# Interface substitutions in an antibody Fv against an ArsR family regulator

The target is an ArsR family transcriptional regulator from Natronorubrum, or possibly one domain of it: MASIHDNLFTALADPERRQILFDLADEPDSVNIDSPPDTIANGGNERFKRYHVHLPMLDDYGFINWYPNANAIESGPQFDEIMPVLEVLVDHRKTFPATSL

The starting antibody Fv: VH: EVQLQESGPSLVKPSQTLSLTCSVTGDSVRKLSASWIRKFPGNKLEYMGYIFSNGGTDYHPSLKSRISITRDTSKNQYYLQLNSVTTEDTATYYCASRGYAVWGAGTTVTVSS VL: DIVLTQSPATLSVTPGDSVSLSCRASQSIRDYLHWYQQKSHESPRLLIKYASKLLSGIPSRFSGSGSGTDFTLSINSVETEDFGMYFCQQVREYPHTFGGGTKLEIK

The two are predicted to dock like this:
């Protein structure tokens, strides 16, 4: 339990990982299809980091299931455990400074 | 709530193409993923393939040469096409969504001359 | 493909008995295993996702345990509506393969 919360806050420390998790929280019973090749900006470093850092990290944490061959992601086995925190953040998005979320 | 219902022919001749429809209510196929699964006589389940909400697909390797899974977001439907069927394709066909939490009632297809 | 082996193939019990059904994977699938019940003339019903997470609306007499390669579905005090087929499915990698099933039948 403590390690999953540490993993959650580590995941949320990056804006791209936040966007992935928030998209899944907005549609909790659906698969989020915005995989990195389809959603990455044109920069090669950003694409490499998504593929080699962000998606592997979220998959290792169990927050997503990443399917590289299908270019797809969906919510993972630990997503239900972190969903309450994500819901609070999404529901109160307007109470944060616009640049922090 | 998401609900699924399969439809299509109950009888198909060998060498023809089996075409099935999965009609979805309660949410948009644009936001959902779905899988097609079949149950053979003798109670054996087989994963056939998956269509992600981005439209990407995964197919079971044994079916990859003759299967197609597609969708129509305006009609809110998924489709299964299985080419060159044989009697071994006789089964009850299901669509499932919501990470396999929601299933259609299934449609039985017999392949016979 | 990851092979799932379910045992026993058939389990004959009296209502009120407690039972355990086994599913073994040919390689580690972490906790990426789903359990289903399928009664005659019905579609499969997801009971447990990710080895141990009971779906809403499923009676608490059902529970799942295990990780890696060895998984167990337990039914504490079998009721008459519990008889039918039980399948496991791995969702760690495509294709999402199923086990051969265990038939739970009345003794």

Heavy- and light-chain residues carry the prefixes H: and L:, and unprefixed residues belong to the target. Numbering runs sequentially along each chain and follows no antibody scheme.

The site spans strand residues between Ile64 and Ser75, loops around Asp29 and Pro77, and adjoining helices. In the starting model, the heavy chain meets Asp29, Glu74 and the stretch from Tyr67 to Ala72. The light chain places tyrosines against Asn65, Tyr67 and Pro77, and lysines against Asp80 and Glu81.

All structures and outcomes here are predicted computationally, not measured by experiment. Each variant is built on and compared with the template, the best design up to that point.

## 1. H:R98Y

H:R98Y, in CDR-H3, ranks worse than the starting design. H:Arg98 lies against target Asp29, whereas the tyrosine variant cannot be placed reliably on the target. A neutral aromatic ring may be a poor neighbor for this acidic loop residue.

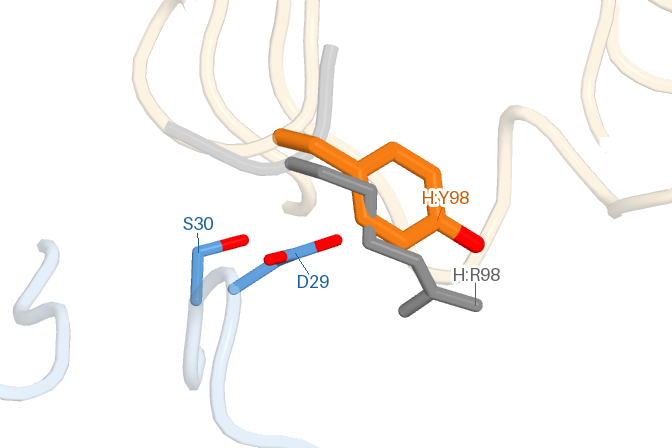
H:R98Y beside target Asp29 and Ser30, with the old side chain in gray, the new one in orange and target residues in blue. In every panel, a dashed line is a polar contact in that particular model; the discussion ignores those that don't recur across predictions.

## 2. H:S53D

H:S53D, in CDR-H2, is predicted to be harmful. The serine only grazes target Val31 and Asn32, and the variant gives no dependable model of the complex. One possible cause is the added negative charge near an already acidic target loop.

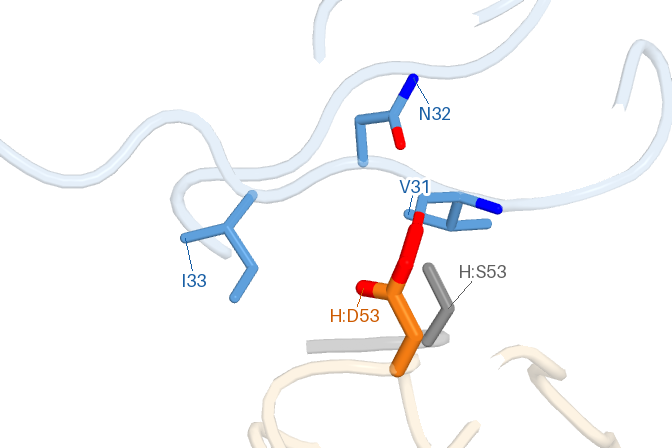
H:S53D with target Val31, Asn32 and Ile33.

## 3. H:Y50F

H:Y50F, in CDR-H2, leaves the ranking about level. Removing the hydroxyl eliminates a hydrogen bond to target Glu74 and leaves only marginal contact, so that bond appears to contribute little in this setting. The template keeps its tyrosine.

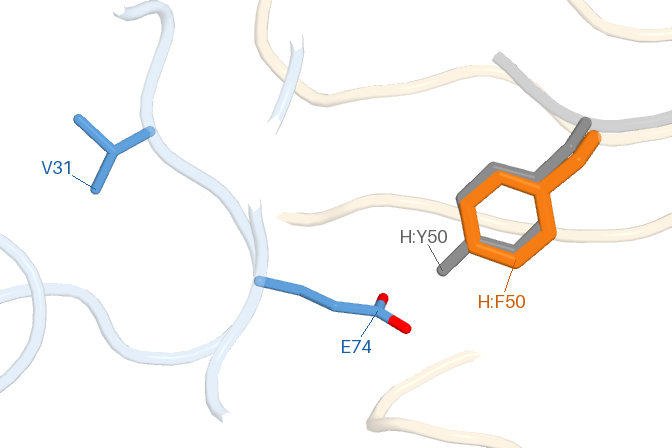
H:Y50F with target Val31 and Glu74.

## 4. H:N54S

H:N54S, in CDR-H2, is disfavored by the calculation. H:Asn54 hydrogen-bonds to the backbone of target Asn71. Serine may be too short to do the same, although the variant's placement is too uncertain to show this.

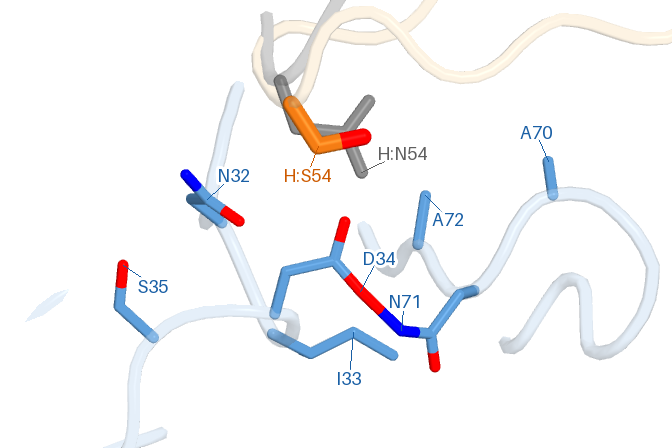
H:N54S with target Asn32 to Ser35 and Ala70 to Ala72.

## 5. H:N54R

With H:N54R, predicted binding is weaker. The amide that bonds to the Asn71 backbone is again removed, and no reliable arrangement emerges. Since both a shorter and a longer side chain fare worse, the position seems to suit the size and bonding geometry of asparagine.

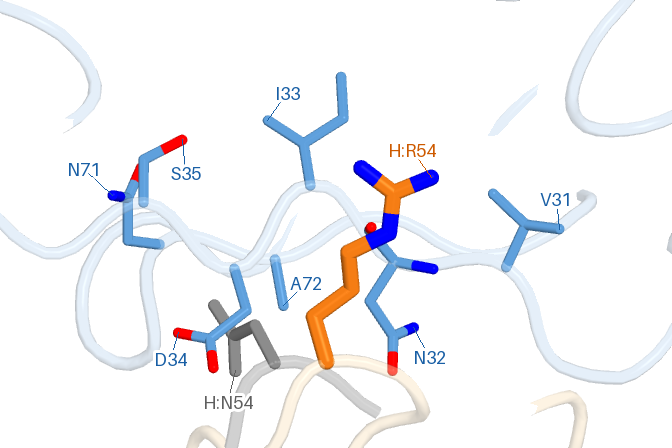
H:N54R with target Val31 to Ser35, Asn71 and Ala72.

## 6. H:K31H, H:S33Y, H:N54Y and L:K53L

The combination of H:K31H, H:S33Y, H:N54Y and L:K53L ranks far worse. In the template's CDR-H1, H:Lys31 brushes target Glu27, Ser30 and Val31, and H:Ser33 has no consistent partner. H:Asn54 bonds to the Asn71 backbone, while L:Lys53 in CDR-L2 bonds to the Pro77 backbone and forms a salt bridge with Glu81.

Losing these polar contacts is a plausible cause. However, the variant has no trustworthy modelled position, and no single substitution can be blamed.

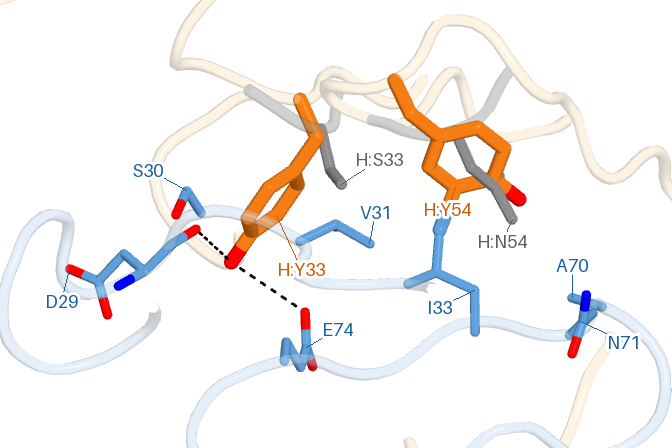
H:N54Y and H:S33Y with target residues including Asp29, Val31, Asn71 and Glu74.

## 7. H:R98G, L:R30Y, L:Y32F and L:Y50F

Together, H:R98G, L:R30Y, L:Y32F and L:Y50F are strongly disfavored by the calculation. L:Tyr32 in CDR-L1 and L:Tyr50 in CDR-L2 each hydrogen-bond to target Asn65 and rest against Pro77, and phenylalanine lacks the hydroxyl for such bonds. The arginine substitutions remove positive charge near Asp29 (H:Arg98) and near Asp59 and Asp60 (L:Arg30).

These losses may add up, but the new complex is too uncertain to interpret. The starting design remains the template.

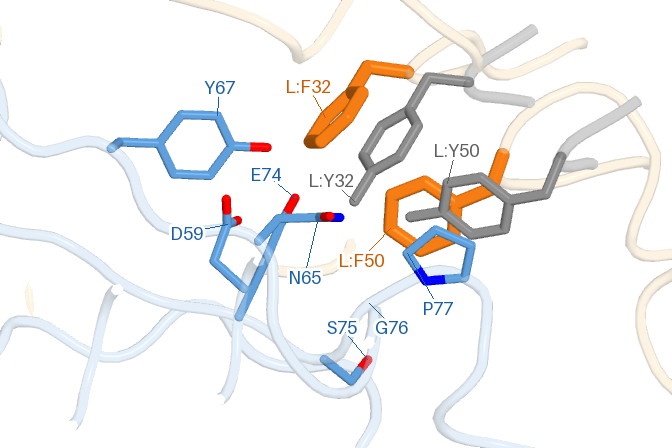
L:Y50F and L:Y32F with target residues including Asn65, Gly76 and Pro77.

## 8. L:Y32R

With L:Y32R, the modelled interface improves. Like the tyrosine, L:Arg32 hydrogen-bonds to target Asn65 and lies against Pro77. It adds a salt bridge with Asp59 and a hydrogen bond to the Ile64 backbone, while nearby L:Arg30 gains a salt bridge with Asp60.

Arginine probably suits this position because its long side chain preserves the packing while its charged tip reaches the acidic helix. This variant becomes the template.

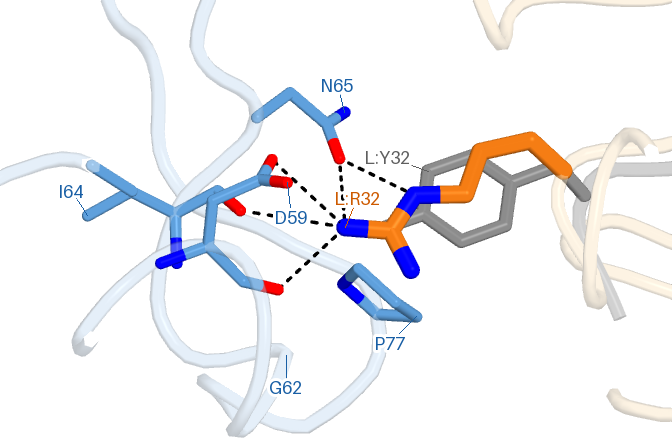
L:Y32R with target Asp59, Gly62, Ile64, Asn65 and Pro77.

## 9. H:S33H

H:S33H, in CDR-H1, ranks worse than the new template. The serine makes glancing contact with target Asp29 and Val31, and the histidine is just as loosely engaged with Asp29, Ile73 and Glu74. Elsewhere, the backbone of L:Val91 loses its hydrogen bond to Tyr67. In this background, the larger ring may shift the fit without making bonds of its own.

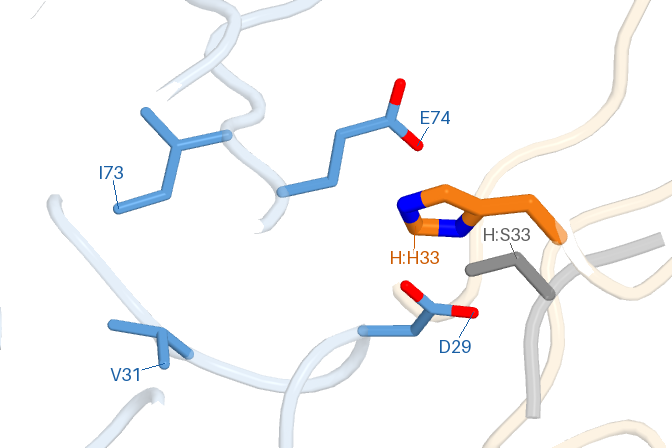
H:S33H with target Asp29, Val31, Ile73 and Glu74.

## 10. L:K53G

L:K53G, in CDR-L2, weakens predicted binding. The lysine lies along target Pro77, bonds to its backbone and pairs with Glu81. Glycine retains none of these contacts, which suggests that a long, positive side chain is useful here.

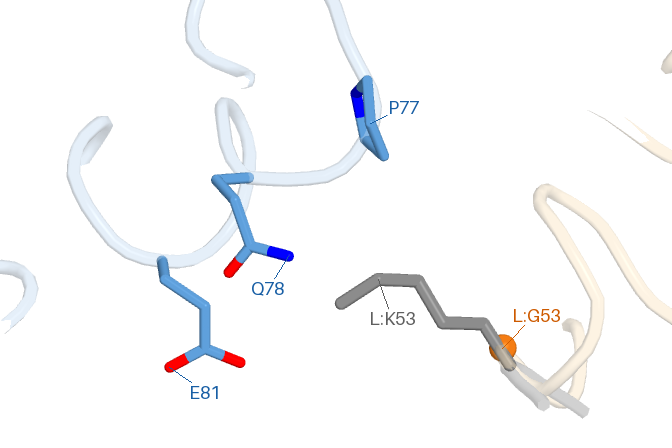
L:K53G with target Pro77, Gln78 and Glu81.

## 11. H:S53A

H:S53A is predicted to be harmless, with about the same rank as the template. In the current model the serine hydrogen-bonds to the backbone of target Val31, whereas alanine only skims Ser30. The hydroxyl thus seems dispensable, and the earlier penalty for aspartate more likely reflects its charge or size. Serine is retained.

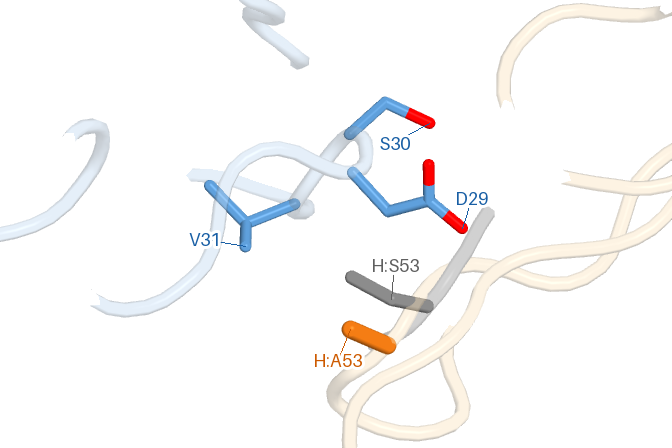
H:S53A with target Asp29, Ser30 and Val31.

## 12. H:S33H, H:R98N, L:R32Y and L:V91H

With H:S33H, H:R98N, L:R32Y and L:V91H, the modelled interface deteriorates. The return to L:Tyr32 keeps the Asn65 and Pro77 contacts but gives up those to Asp59 and Ile64, and L:Arg30 loses its salt bridges with Asp59 and Asp60. H:Asn98 lacks the salt bridge that H:Arg98 makes with Asp29 in this template.

In exchange, H:His33 rests on Val31, and L:His91 in CDR-L3 bonds to Glu74 in place of the valine's backbone bond to Tyr67. H:Phe52 regains contact with Tyr67, as does H:Asn54 with Asn71. The lost charge pairs plausibly outweigh these gains, although the individual effects cannot be separated.

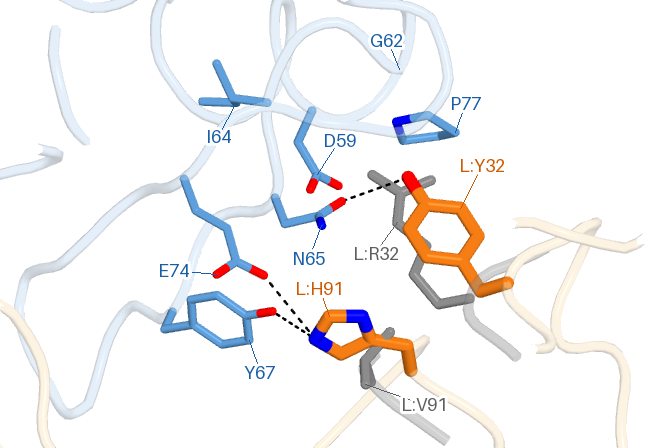
L:R32Y and L:V91H with target residues including Asp59, Asn65, Tyr67 and Glu74.

## 13. H:R98F

H:R98F is disfavored by the calculation. The arginine's packing and salt bridge with target Asp29 give way to faint contact, and a new bond from H:Asn54 to the backbone of target Asn32 does not compensate. As with tyrosine, the ring appears to remove a useful interaction without supplying a replacement.

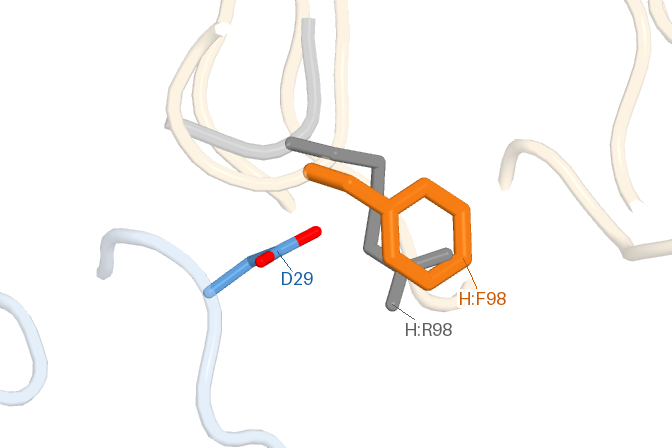
H:R98F with target Asp29.

## 14. H:S33W, H:S53R, L:R32T and L:H96E

For H:S33W, H:S53R, L:R32T and L:H96E together, predicted binding is much weaker. The variant cannot be positioned with confidence, so any explanation rests on the template.

Threonine is probably too short to reproduce the contacts of L:Arg32 with target Asp59, Ile64, Asn65 and Pro77. Tryptophan and arginine may crowd the region around Val31, and glutamate, replacing a CDR-L3 histidine lightly touching Tyr67, brings negative charge toward an acidic target. The share of each is unknown.

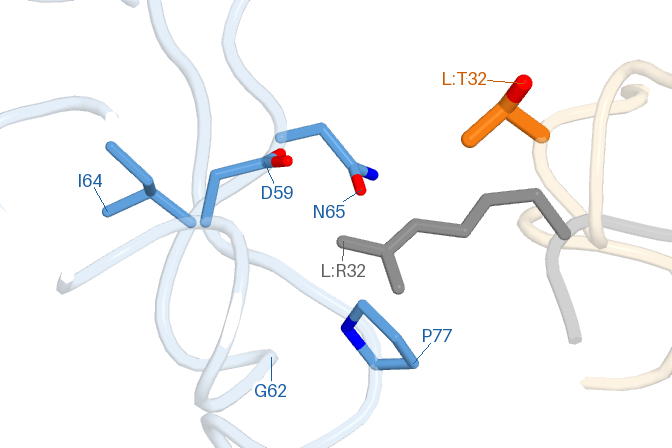
L:R32T with target Asp59, Gly62, Ile64, Asn65 and Pro77.

## 15. L:Y94P

L:Y94P, in CDR-L3, is predicted to be helpful. The tyrosine contacts target Tyr67 and Ala70, whereas proline keeps only Tyr67, and the L:Val91 backbone bond to Tyr67 is lost. Local contacts therefore do not explain the result.

The gains lie on the heavy chain, where H:Lys31 forms a salt bridge with Glu27, and H:Ser33 and H:Tyr50 hydrogen-bond to Glu74. The compact, rigid proline may let the Fv settle differently on the target. This variant becomes the template.

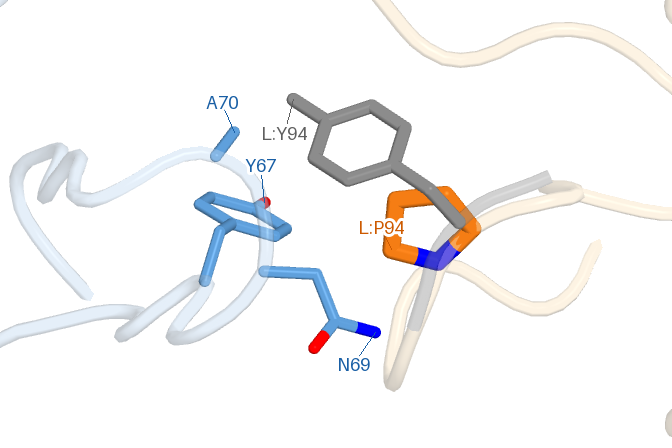
L:Y94P with target Tyr67, Asn69 and Ala70.

## 16. H:S33H, H:R98N, H:G99Q and L:S52T

The variant with H:S33H, H:R98N, H:G99Q and L:S52T ranks better, and all four substitutions are kept. H:His33 trades the serine's bond to target Glu74 for hydrogen bonds to the backbones of Asp29 and Ile73, and it fits against Asp29 and Glu74. In CDR-H3, where glycine had no stable contact, H:Gln99 lies along Glu74 and bonds to Ser75.

H:Asn98 gives up the Asp29 salt bridge, and neither serine nor threonine at L:52 steadily engages the target. Elsewhere, L:His96 gains packing against Tyr67, while H:Tyr50 loses its packing against Glu74.

H:S33H ranks worse alone in variant 9 and alongside H:R98N in variant 12. Its closer fit here may depend on H:Gln99 or the inherited L:Pro94, but no variant isolates the source of the gain.

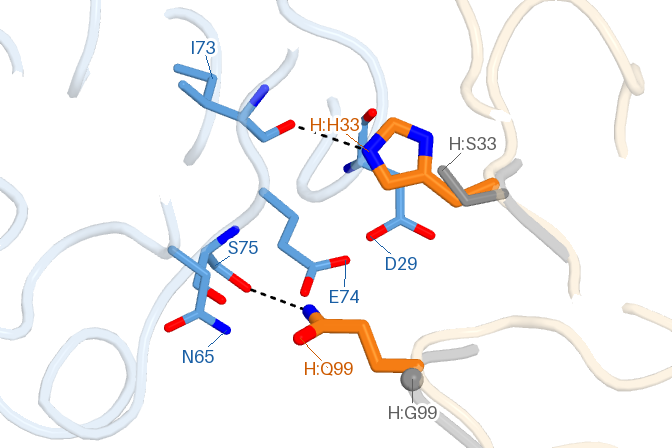
H:S33H and H:G99Q with target Asp29, Asn65, Ile73, Glu74 and Ser75.

## Final design

Variant 16 is the best design overall: VH: EVQLQESGPSLVKPSQTLSLTCSVTGDSVRKLHASWIRKFPGNKLEYMGYIFSNGGTDYHPSLKSRISITRDTSKNQYYLQLNSVTTEDTATYYCASNQYAVWGAGTTVTVSS VL: DIVLTQSPATLSVTPGDSVSLSCRASQSIRDRLHWYQQKSHESPRLLIKYATKLLSGIPSRFSGSGSGTDFTLSINSVETEDFGMYFCQQVREPPHTFGGGTKLEIK

It carries H:S33H, H:R98N, H:G99Q, L:Y32R, L:S52T and L:Y94P. It ranks far better than the starting design, and its interface is predicted with moderate confidence.

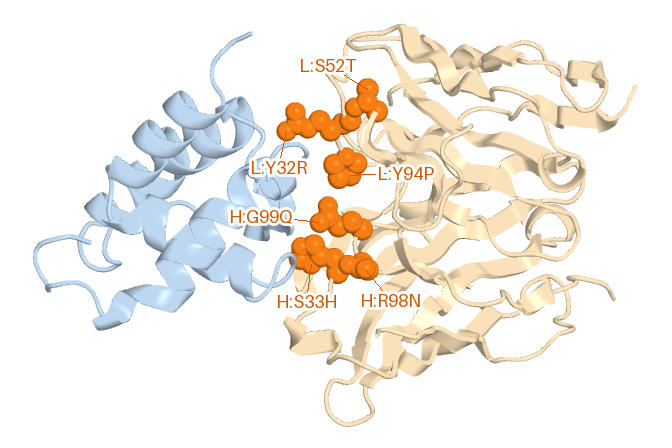
The final complex, with the target in pale blue, the binder in pale orange and side chains that differ from the start as orange spheres.

## What the predictions favor against this target

On the light chain, the predictions favor long, positive side chains that pair with target carboxylates and also form hydrogen bonds. The clearest cases are L:Arg32, facing Asp59 and Asn65, and L:Lys53, facing Pro77 and Glu81. The pairs of L:Lys49 with Asp80 and H:Lys31 with Glu27 follow the same charge pattern but are not tested individually.

On the heavy chain, they favor neutral hydrogen-bonding groups: H:Asn54 at the Ala70 and Asn71 backbone and, within the final combination, H:His33 and H:Gln99 around Glu74. H:Phe52 and L:Pro94 cover Tyr67, with proline preferred to tyrosine at L:94, and L:Tyr50 covers Gly76 and Pro77. The hydroxyls of H:Tyr50 and H:Ser53 appear optional where tested.

The calculation disfavors aspartate at H:53, serine or arginine at H:54, aromatic rings at H:98 and removal of the L:Lys53 side chain. It accepts the loss of H:Arg98 only in a variant that gains polar contacts nearby. Negative charge facing this acidic site is probably best avoided, and the closeness of H:Asp27 to target Glu27 remains a possible weakness of the final design.